The target is a bacterial acetyltransferase of the GNAT family.

Target sequence: MIIRKYQSLDCEEMAQLFYGTVHTINRKDYSKEQLDVWADGKVDIESWNQRYLSSHTLVAIEDKRIVGFGNIDDQGYLDMLYVHKEYQNNQIATKLCDQLEKFVTSKITTYASISAREFFEKRGYRVIRENEVIRKGITLTNYLMEKE

Starting binder sequence: LSHLVDLDNPKQRRIFFRNLRDVIVAFFDVIYYGGRVIYYAIRGDRRRFRREYREFRDAQRMFKEFTLNLLGLYHPN

Structure prediction before any mutation:
Amino acid sequence: MIIRKYQSLDCEEMAQLFYGTVHTINRKDYSKEQLDVWADGKVDIESWNQRYLSSHTLVAIEDKRIVGFGNIDDQGYLDMLYVHKEYQNNQIATKLCDQLEKFVTSKITTYASISAREFFEKRGYRVIRENEVIRKGITLTNYLMEKE
Amino acid sequence: LSHLVDLDNPKQRRIFFRNLRDVIVAFFDVIYYGGRVIYYAIRGDRRRFRREYREFRDAQRMFKEFTLNLLGLYHPN
């Protein structure tokens, strides 16, 4: 497995990975309606491209495909962290976070899904508050988490 | 996007107004800390300038995130 810097050509494959993971892995903690508003399959590729170009974005490669990605900005906000649905439990998220966290020396914050909360707690993050968002009439729960 | 919030639903009403409050508080935090950054820059107080600049950047981040949350545009990871 190789971890490298994001390239604009990665964006469409990352969007497919995101959709596949949300609709399979996150099913254990979220309803179908929640998953449909979380990942509706209509990612604006140019908006995503600008998002990842404007922060420290890493892509994990294995078997000549993207198996994970994540990003962190200069202020310590960990924005995205996703692992391919077929490559779970291979420590990809761990290895991505190990490198992402090295970009900053500040406090790191993230909004973790219900599914991701335990992963971040094991990395030394703590829950600051439970957060709720309403999207297209559907309530989604996540957790504001921080690591000093 | 706020048109999709059902204000007759007590749970969604509470979430909406809590999220709205978060945006309003964060907006005033940006203004407050921005003013303090400028004040201590003019006074030449390097230690307080650096401290208030961190608070200002944190407030800007929170304002952005709370605004996305209110609009239903935020993605949990």

All structures and all effects of mutations on binding described here are computed, not measured.

The first mutant changes binder Tyr74 to Ile, and predicted affinity increases greatly. The starting design has no reliably modelled binding mode, whereas Ile74, in the C-terminal loop, rests against target Tyr77 and Tyr111. A compact aliphatic side chain may fit these rings better than another tyrosine. This mutant becomes the best design so far.

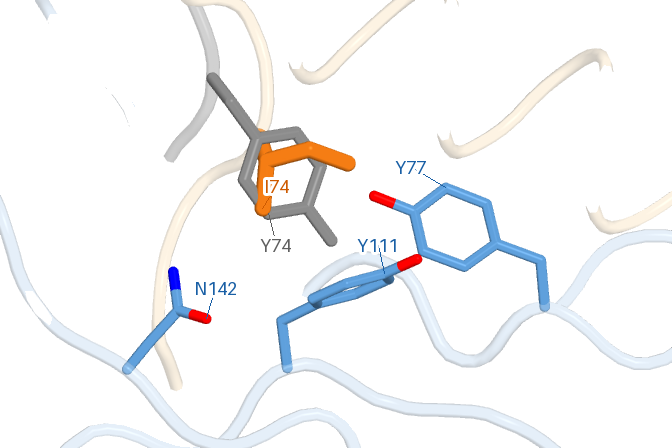
Tyr74 to Ile, with the old side chain in gray, the new one in orange, and target Tyr77, Tyr111 and Asn142 in blue. Throughout, dashed lines are the polar contacts of just the one model drawn; the discussion ignores those that don't recur across predictions.

Mutating Asp22 to Tyr in the binder's first helix is predicted to be severely damaging. Asp22 forms a salt bridge with target Arg129, and the mutant can no longer be placed on the target with confidence. Losing the charge pair may contribute in this sequence context.

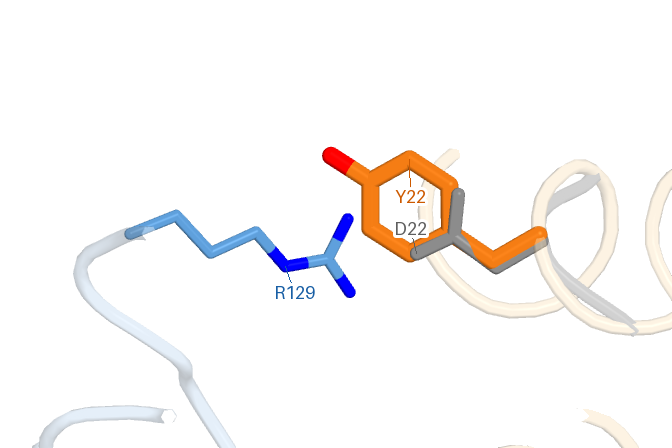
Asp22 to Tyr near target Arg129, with the mutant overlaid on the earlier design's pose.

In the second helix, Glu65 to Leu is predicted to destabilize the complex. Leucine keeps contact with target Tyr77, Thr109 and Tyr111 and has a backbone hydrogen bond to Tyr111, but lacks glutamate's side-chain hydrogen bonds to the latter two. Binder Leu68 gains contact with target Tyr77, while binder Arg18 loses its salt bridge to target Glu132 and binder His75 its hydrogen bond to target Arg51.

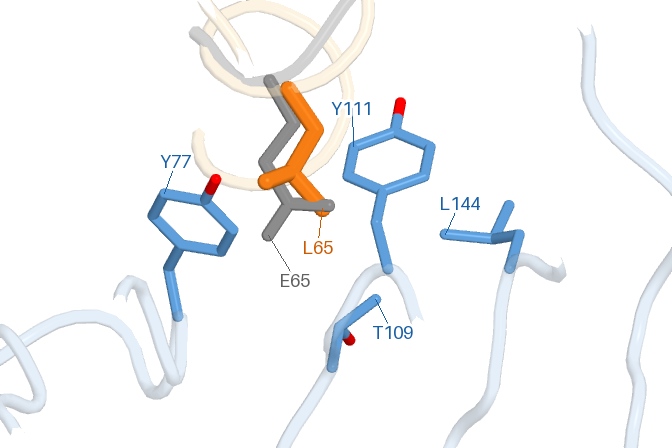
Glu65 to Leu beside target Tyr77, Thr109, Tyr111 and Leu144.

Leu4 to Val, in the binder's N-terminal loop, is predicted to be tolerated. Either residue makes a backbone-to-backbone hydrogen bond with target Gly137, which probably depends little on the side chain. The mutation is not kept.

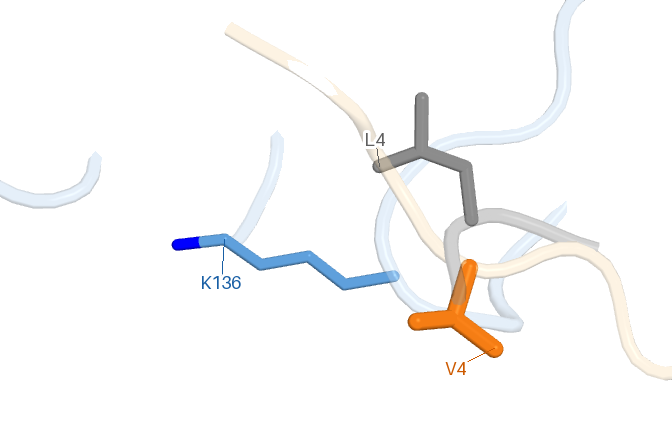
Leu4 to Val near target Lys136.

With Gln12 to Tyr in the first helix, predicted affinity decreases sharply. Gln12 lies against target Ile134 and Gly137 and hydrogen bonds to the latter's backbone, whereas the mutant has no dependable placement. A rigid aromatic ring may be unable to reproduce that close polar fit.

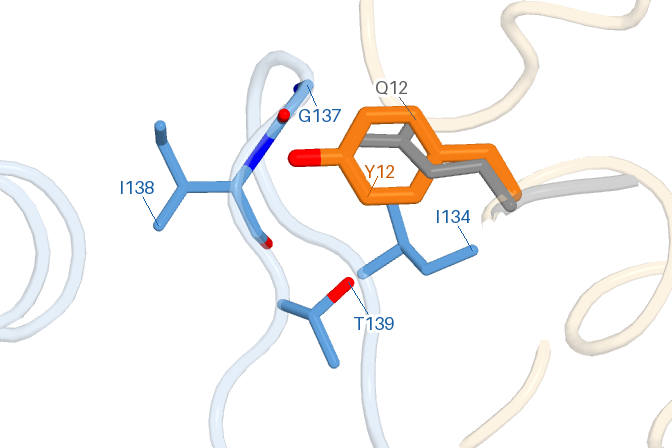
Gln12 to Tyr, overlaid on the earlier pose, with target Ile134, Gly137, Ile138 and Thr139.

Combining Asp22 to Tyr with Glu65 to Leu leaves predicted affinity about the same. Tyr22 leans on target Arg129 in place of the salt bridge, and Leu65 repeats its earlier contacts. Binder Met62, Leu68 and Ile74 gain contacts with target Thr109, Tyr77 and Val133, respectively, which may compensate for the lost polar bonds. Each mutation is unfavorable alone, so their effects do not simply add. The pair is not adopted.

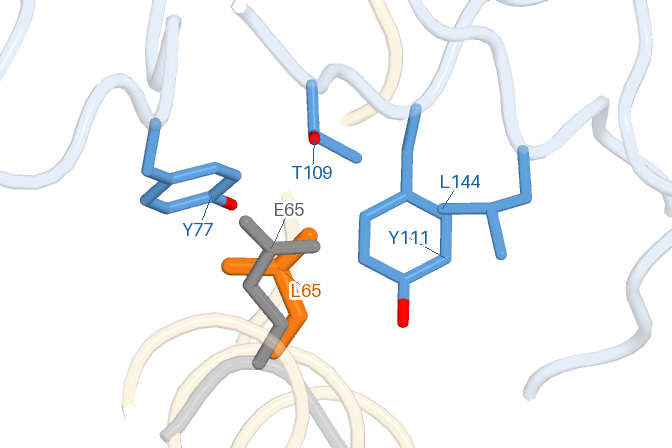
Glu65 to Leu in the double mutant, with target Tyr77, Thr109, Tyr111 and Leu144.

Asn19 to Met and Lys64 to Thr, one in each helix, are together predicted to destabilize the complex greatly. They remove the hydrogen bond from Asn19 to the backbone of target Glu132 and the salt bridge from Lys64 to target Asp73, and no convincing binding mode remains. Either loss, or both, could be responsible.

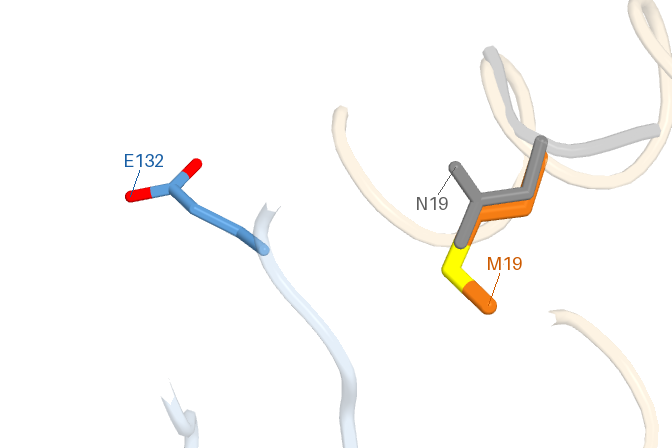
Asn19 to Met near target Glu132.

A mutant carrying Asn9 to Asp in the N-terminal loop, with Gln60 to Leu and Phe63 to Leu in the second helix, is predicted to be highly damaging. Direct contacts explain little: Gln60 only grazes target Gln75, and the other old and new residues make no lasting contact. Elsewhere, binder Glu65, Asn69 and His75 lose hydrogen bonds, and binder Arg18 approaches the like-charged target Arg129. These shifts may outweigh new hydrogen bonds to target Gln75 and Trp38.

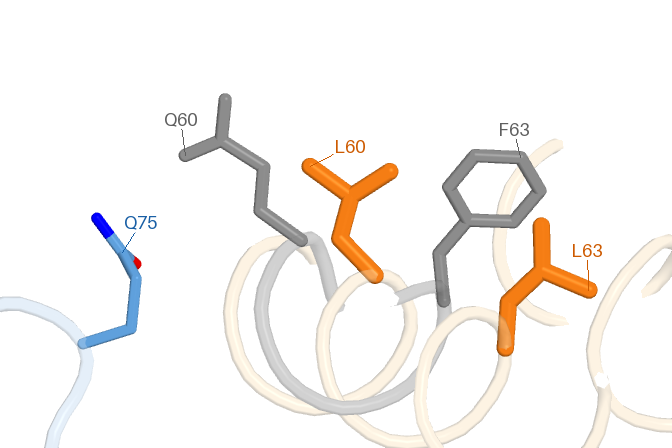
Gln60 to Leu and Phe63 to Leu, with target Gln75.

When Asn69 in the binder's second helix is mutated to Leu, predicted affinity decreases steeply. Asparagine hydrogen bonds to target Asn131 and the backbone of Glu132, while leucine offers only packing against target Tyr111 and Val133. Binder Arg61 and His75 also lose interactions with target Gln75 and Arg51. This target strand appears to need a polar partner.

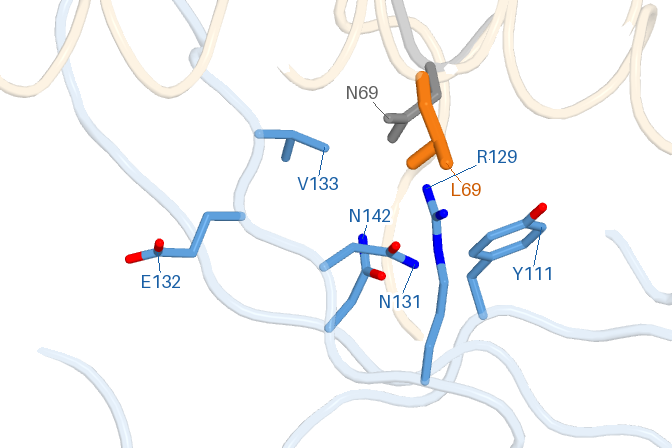
Asn69 to Leu among target Tyr111, Arg129, Asn131, Glu132, Val133 and Asn142.

Val5 to Phe in the N-terminal loop, paired with Phe66 to Glu in the second helix, is predicted to destabilize the complex strongly. Phe5 preserves the contact with target Ile134, and Glu66 replaces packing against target Arg129 with a salt bridge. Binder Pro76 gains contact with target Asn142, but binder Glu65 and Asn69 lose hydrogen bonds to target Tyr111 and the Glu132 backbone. A charge pair may be a poor substitute for the Phe66 ring, though that mutation is not tested alone.

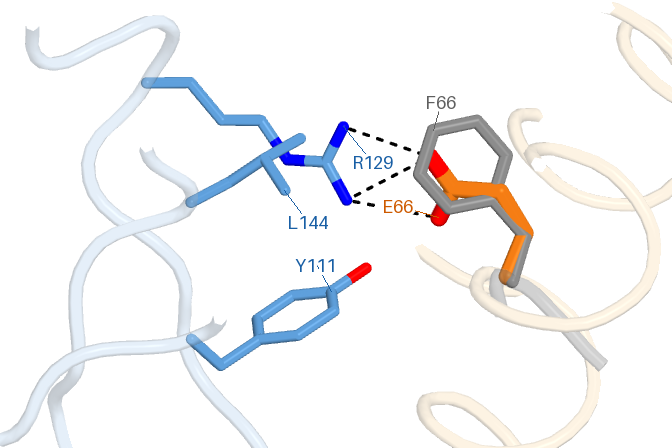
Phe66 to Glu beside target Tyr111, Arg129 and Leu144.

Val5 to Phe, Glu65 to Val and Pro76 to Met are jointly predicted to be advantageous. Phe5 still touches target Ile134, and Val65 sits against target Tyr77, Thr109 and Tyr111. In the C-terminal loop, Pro76 contacts target Trp38 and Ser113, whereas the longer Met76 reaches Tyr30, Trp38, Leu140 and Asn142, keeping a backbone hydrogen bond to target Tyr82. Binder Gln12 adds a hydrogen bond to target Thr139, and binder Leu68 and Asn69 add packing. Broader hydrophobic contact is a plausible cause, but no single mutation can be credited. This is now the best design so far.

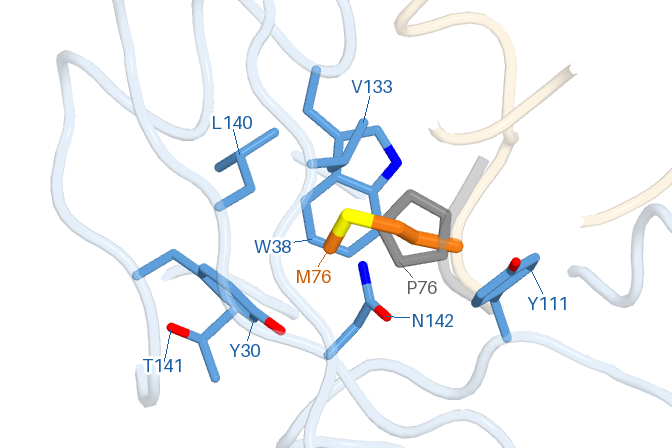
Pro76 to Met with nearby target residues including Tyr30, Trp38, Leu140 and Asn142.

On this background, Arg18 to Lys in the first helix is predicted to be tolerated. Arg18 forms a salt bridge with target Glu132, while Lys18 instead lies near the positively charged target Arg129. The contacts do not explain why this exchange makes so little difference. Arginine is retained.

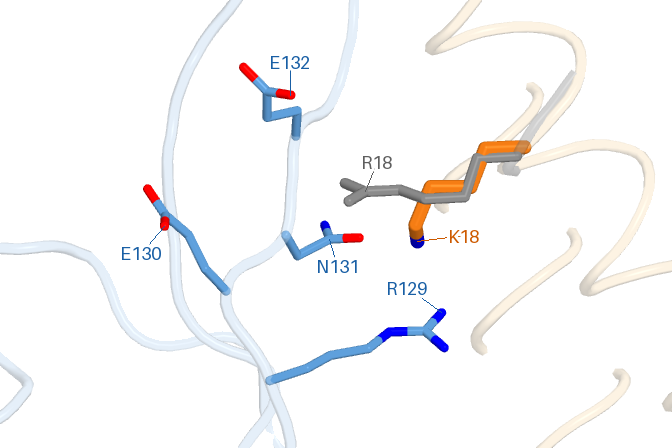
Arg18 to Lys alongside target Arg129, Glu130, Asn131 and Glu132.

For Leu68 to Phe with Ile74 to Leu, predicted affinity decreases. In the second helix, Leu68 rests on target Tyr77, but Phe68 finds no stable partner. Leu74 keeps contact with target Tyr111, exchanges target Val133 for Tyr77, and hydrogen bonds through its backbone to target Arg135. Despite some gains elsewhere, binder Gln12 loses its hold on target Gly137 and Thr139, suggesting that the effects spread across the interface.

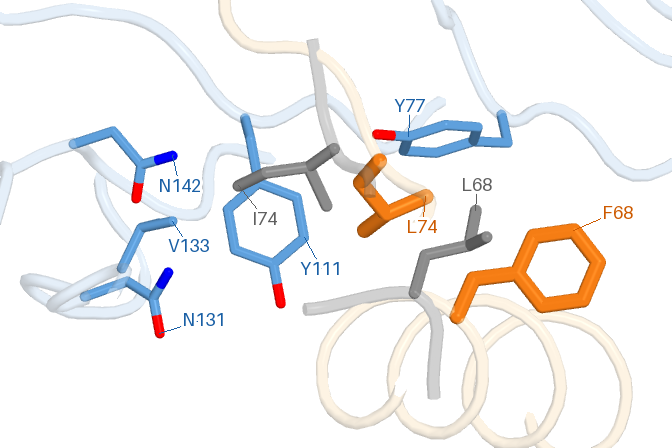
Ile74 to Leu and Leu68 to Phe, with target Tyr77, Tyr111, Asn131, Val133 and Asn142.

Lys11 to His in the first helix and Gly72 to Phe in the C-terminal loop are predicted to be very damaging together. Either residue at position 11 only brushes target Glu132. Phe72 trades glycine's backbone hydrogen bond to target Arg135 for packing against target Val37, Val133, Arg135 and Leu140. The loop gains other hydrogen bonds, but binder Phe5, Ile74 and His75 lose interactions with target Ile134, Val133 and Asp79, respectively. The bulky ring may displace the loop.

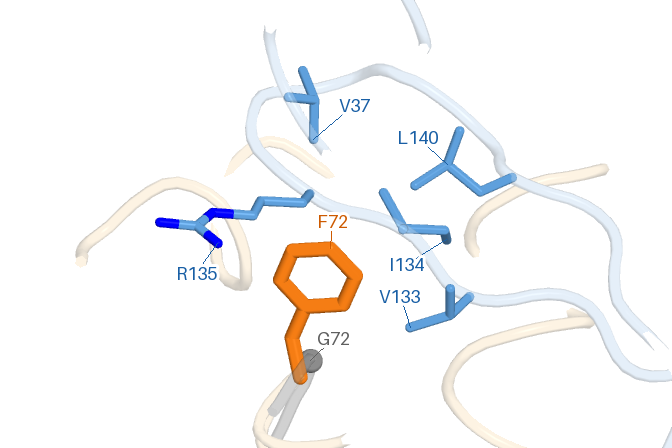
Gly72 to Phe among target Val37, Val133, Ile134, Arg135 and Leu140.

Asp22 to Tyr combined with Asn77 to Thr is predicted to stabilize the complex. Tyr22 replaces the salt bridge to target Arg129 with packing and a hydrogen bond. At the binder's C-terminus, Thr77 gives up hydrogen bonds to target Asp79, Leu81 and Ser113, but adds contact with target Leu78 and a side-chain hydrogen bond to the Tyr111 backbone. Like asparagine, it touches target Met80, Leu81 and Phe120 and bonds to Thr110. Its methyl group may suit these nonpolar neighbors, although its contribution is not isolated. Both mutations enter the best design so far.

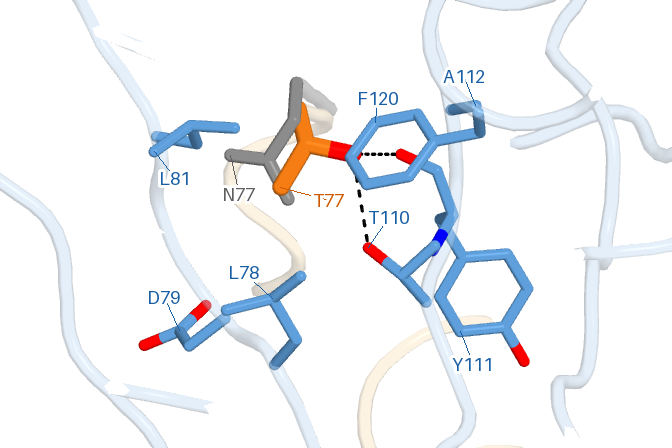
Asn77 to Thr with nearby target residues including Leu78, Leu81, Thr110, Tyr111 and Phe120.

With Ile15 to Leu, Gly72 to Glu and His75 to Lys, predicted affinity decreases greatly, and the binder's placement becomes uncertain. Beforehand, Ile15 in the first helix lies against target Glu132 and Ile134, and the Gly72 backbone bonds to target Arg135. His75 contacts target Arg51 and Met80 and hydrogen bonds to target Asp79. New charges in this closely fitted loop may be disruptive, but the three effects cannot be separated.

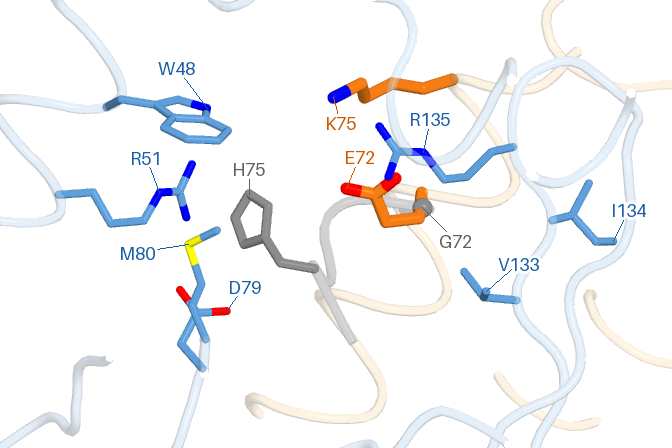
His75 to Lys and Gly72 to Glu, overlaid on the earlier pose, with target residues including Arg51, Asp79, Met80 and Arg135.

The combination of Gln12 to Gly, Tyr22 to Phe and Arg61 to Pro is predicted to be severely damaging, and yields no trustworthy model of the complex. It removes the hydrogen-bonding groups of Gln12 and Tyr22, along with Arg61's salt bridge to target Glu146 and hydrogen bonds to target Thr109 and the Gln75 backbone. Glycine and proline may also weaken the two helices.

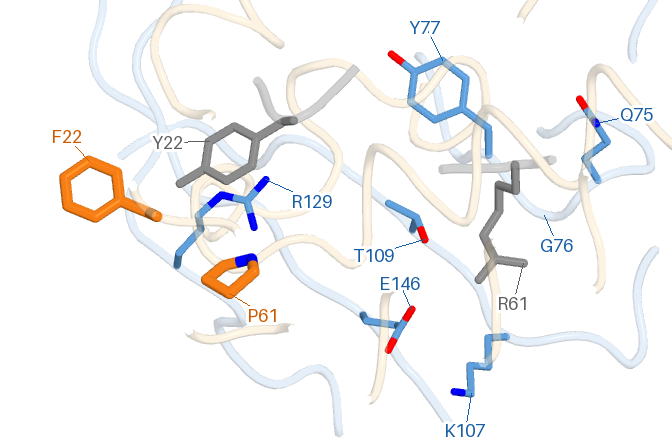
Arg61 to Pro and Tyr22 to Phe, overlaid on the earlier pose, with target residues including Gln75, Thr109, Arg129 and Glu146.

Arg61 to Gly alone is predicted to destabilize the complex. Glycine scarcely reaches target Gln75, forfeiting arginine's polar network and its packing against target Gly76 and Lys107. Binder Tyr22 and Asn69 also lose hydrogen bonds, and binder Met62 leaves target Leu144, suggesting that Arg61 helps position the helices.

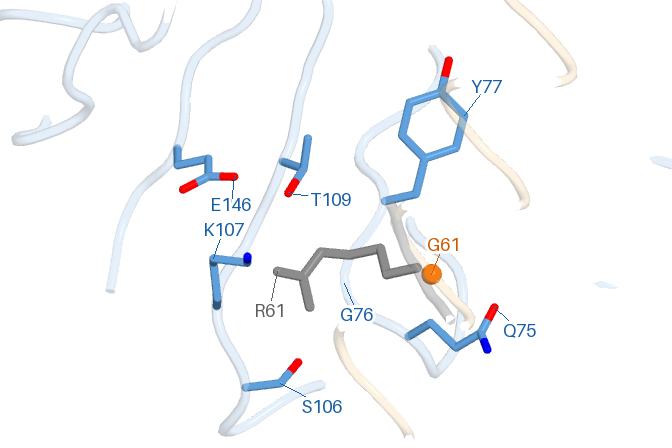
Arg61 to Gly with nearby target residues including Gln75, Gly76, Lys107, Thr109 and Glu146.

The best design overall carries Val5 to Phe, Asp22 to Tyr, Glu65 to Val, Tyr74 to Ile, Pro76 to Met and Asn77 to Thr. Its interface is modelled with confidence, and its predicted affinity is far above that of the starting design.

Final binder sequence: LSHLFDLDNPKQRRIFFRNLRYVIVAFFDVIYYGGRVIYYAIRGDRRRFRREYREFRDAQRMFKVFTLNLLGLIHMT

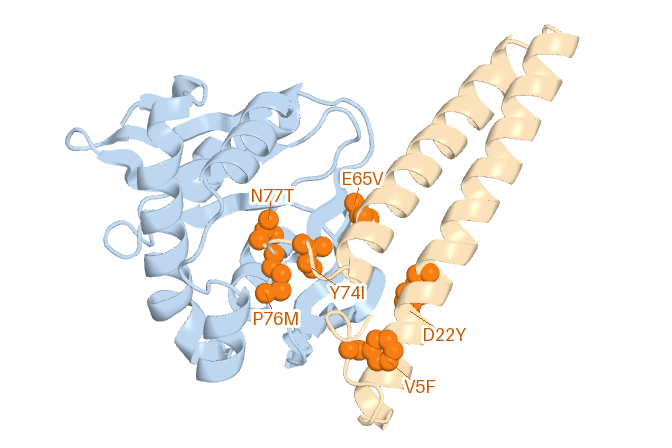
The whole final complex, with the target in pale blue, the binder in pale orange and the side chains that differ from the start as orange spheres.

Against this target, the predictions favor a binder whose C-terminal loop combines hydrophobic packing with backbone hydrogen bonds. The clearest preference is for Ile over Tyr at position 74, against target Tyr111 and Val133. A long nonpolar Met76 near target Tyr30 and Trp38, and a small Thr77 near target Leu78 and Thr110, are favored within combinations. Val65 and Tyr22 likewise appear in improved combinations, but Tyr22 is strongly disfavored when introduced alone. Binder Phe5, Ile15, Phe66 and Leu68 supply further nonpolar contact.

The predictions also favor keeping polar anchors on the helices: Gln12 for target Gly137 and Thr139, Arg61 for target Thr109 and Glu146, and Asn69 for target Asn131 and Glu132. They argue against an aromatic ring at binder position 12, glycine at 61 and leucine at 69. On the weaker evidence of combined mutations, they also discourage bulk or charge at binder Gly72 and replacement of Asn19, Lys64, Phe66 or His75. A new contact or salt bridge does not by itself raise predicted affinity, particularly when hydrogen bonds are lost elsewhere.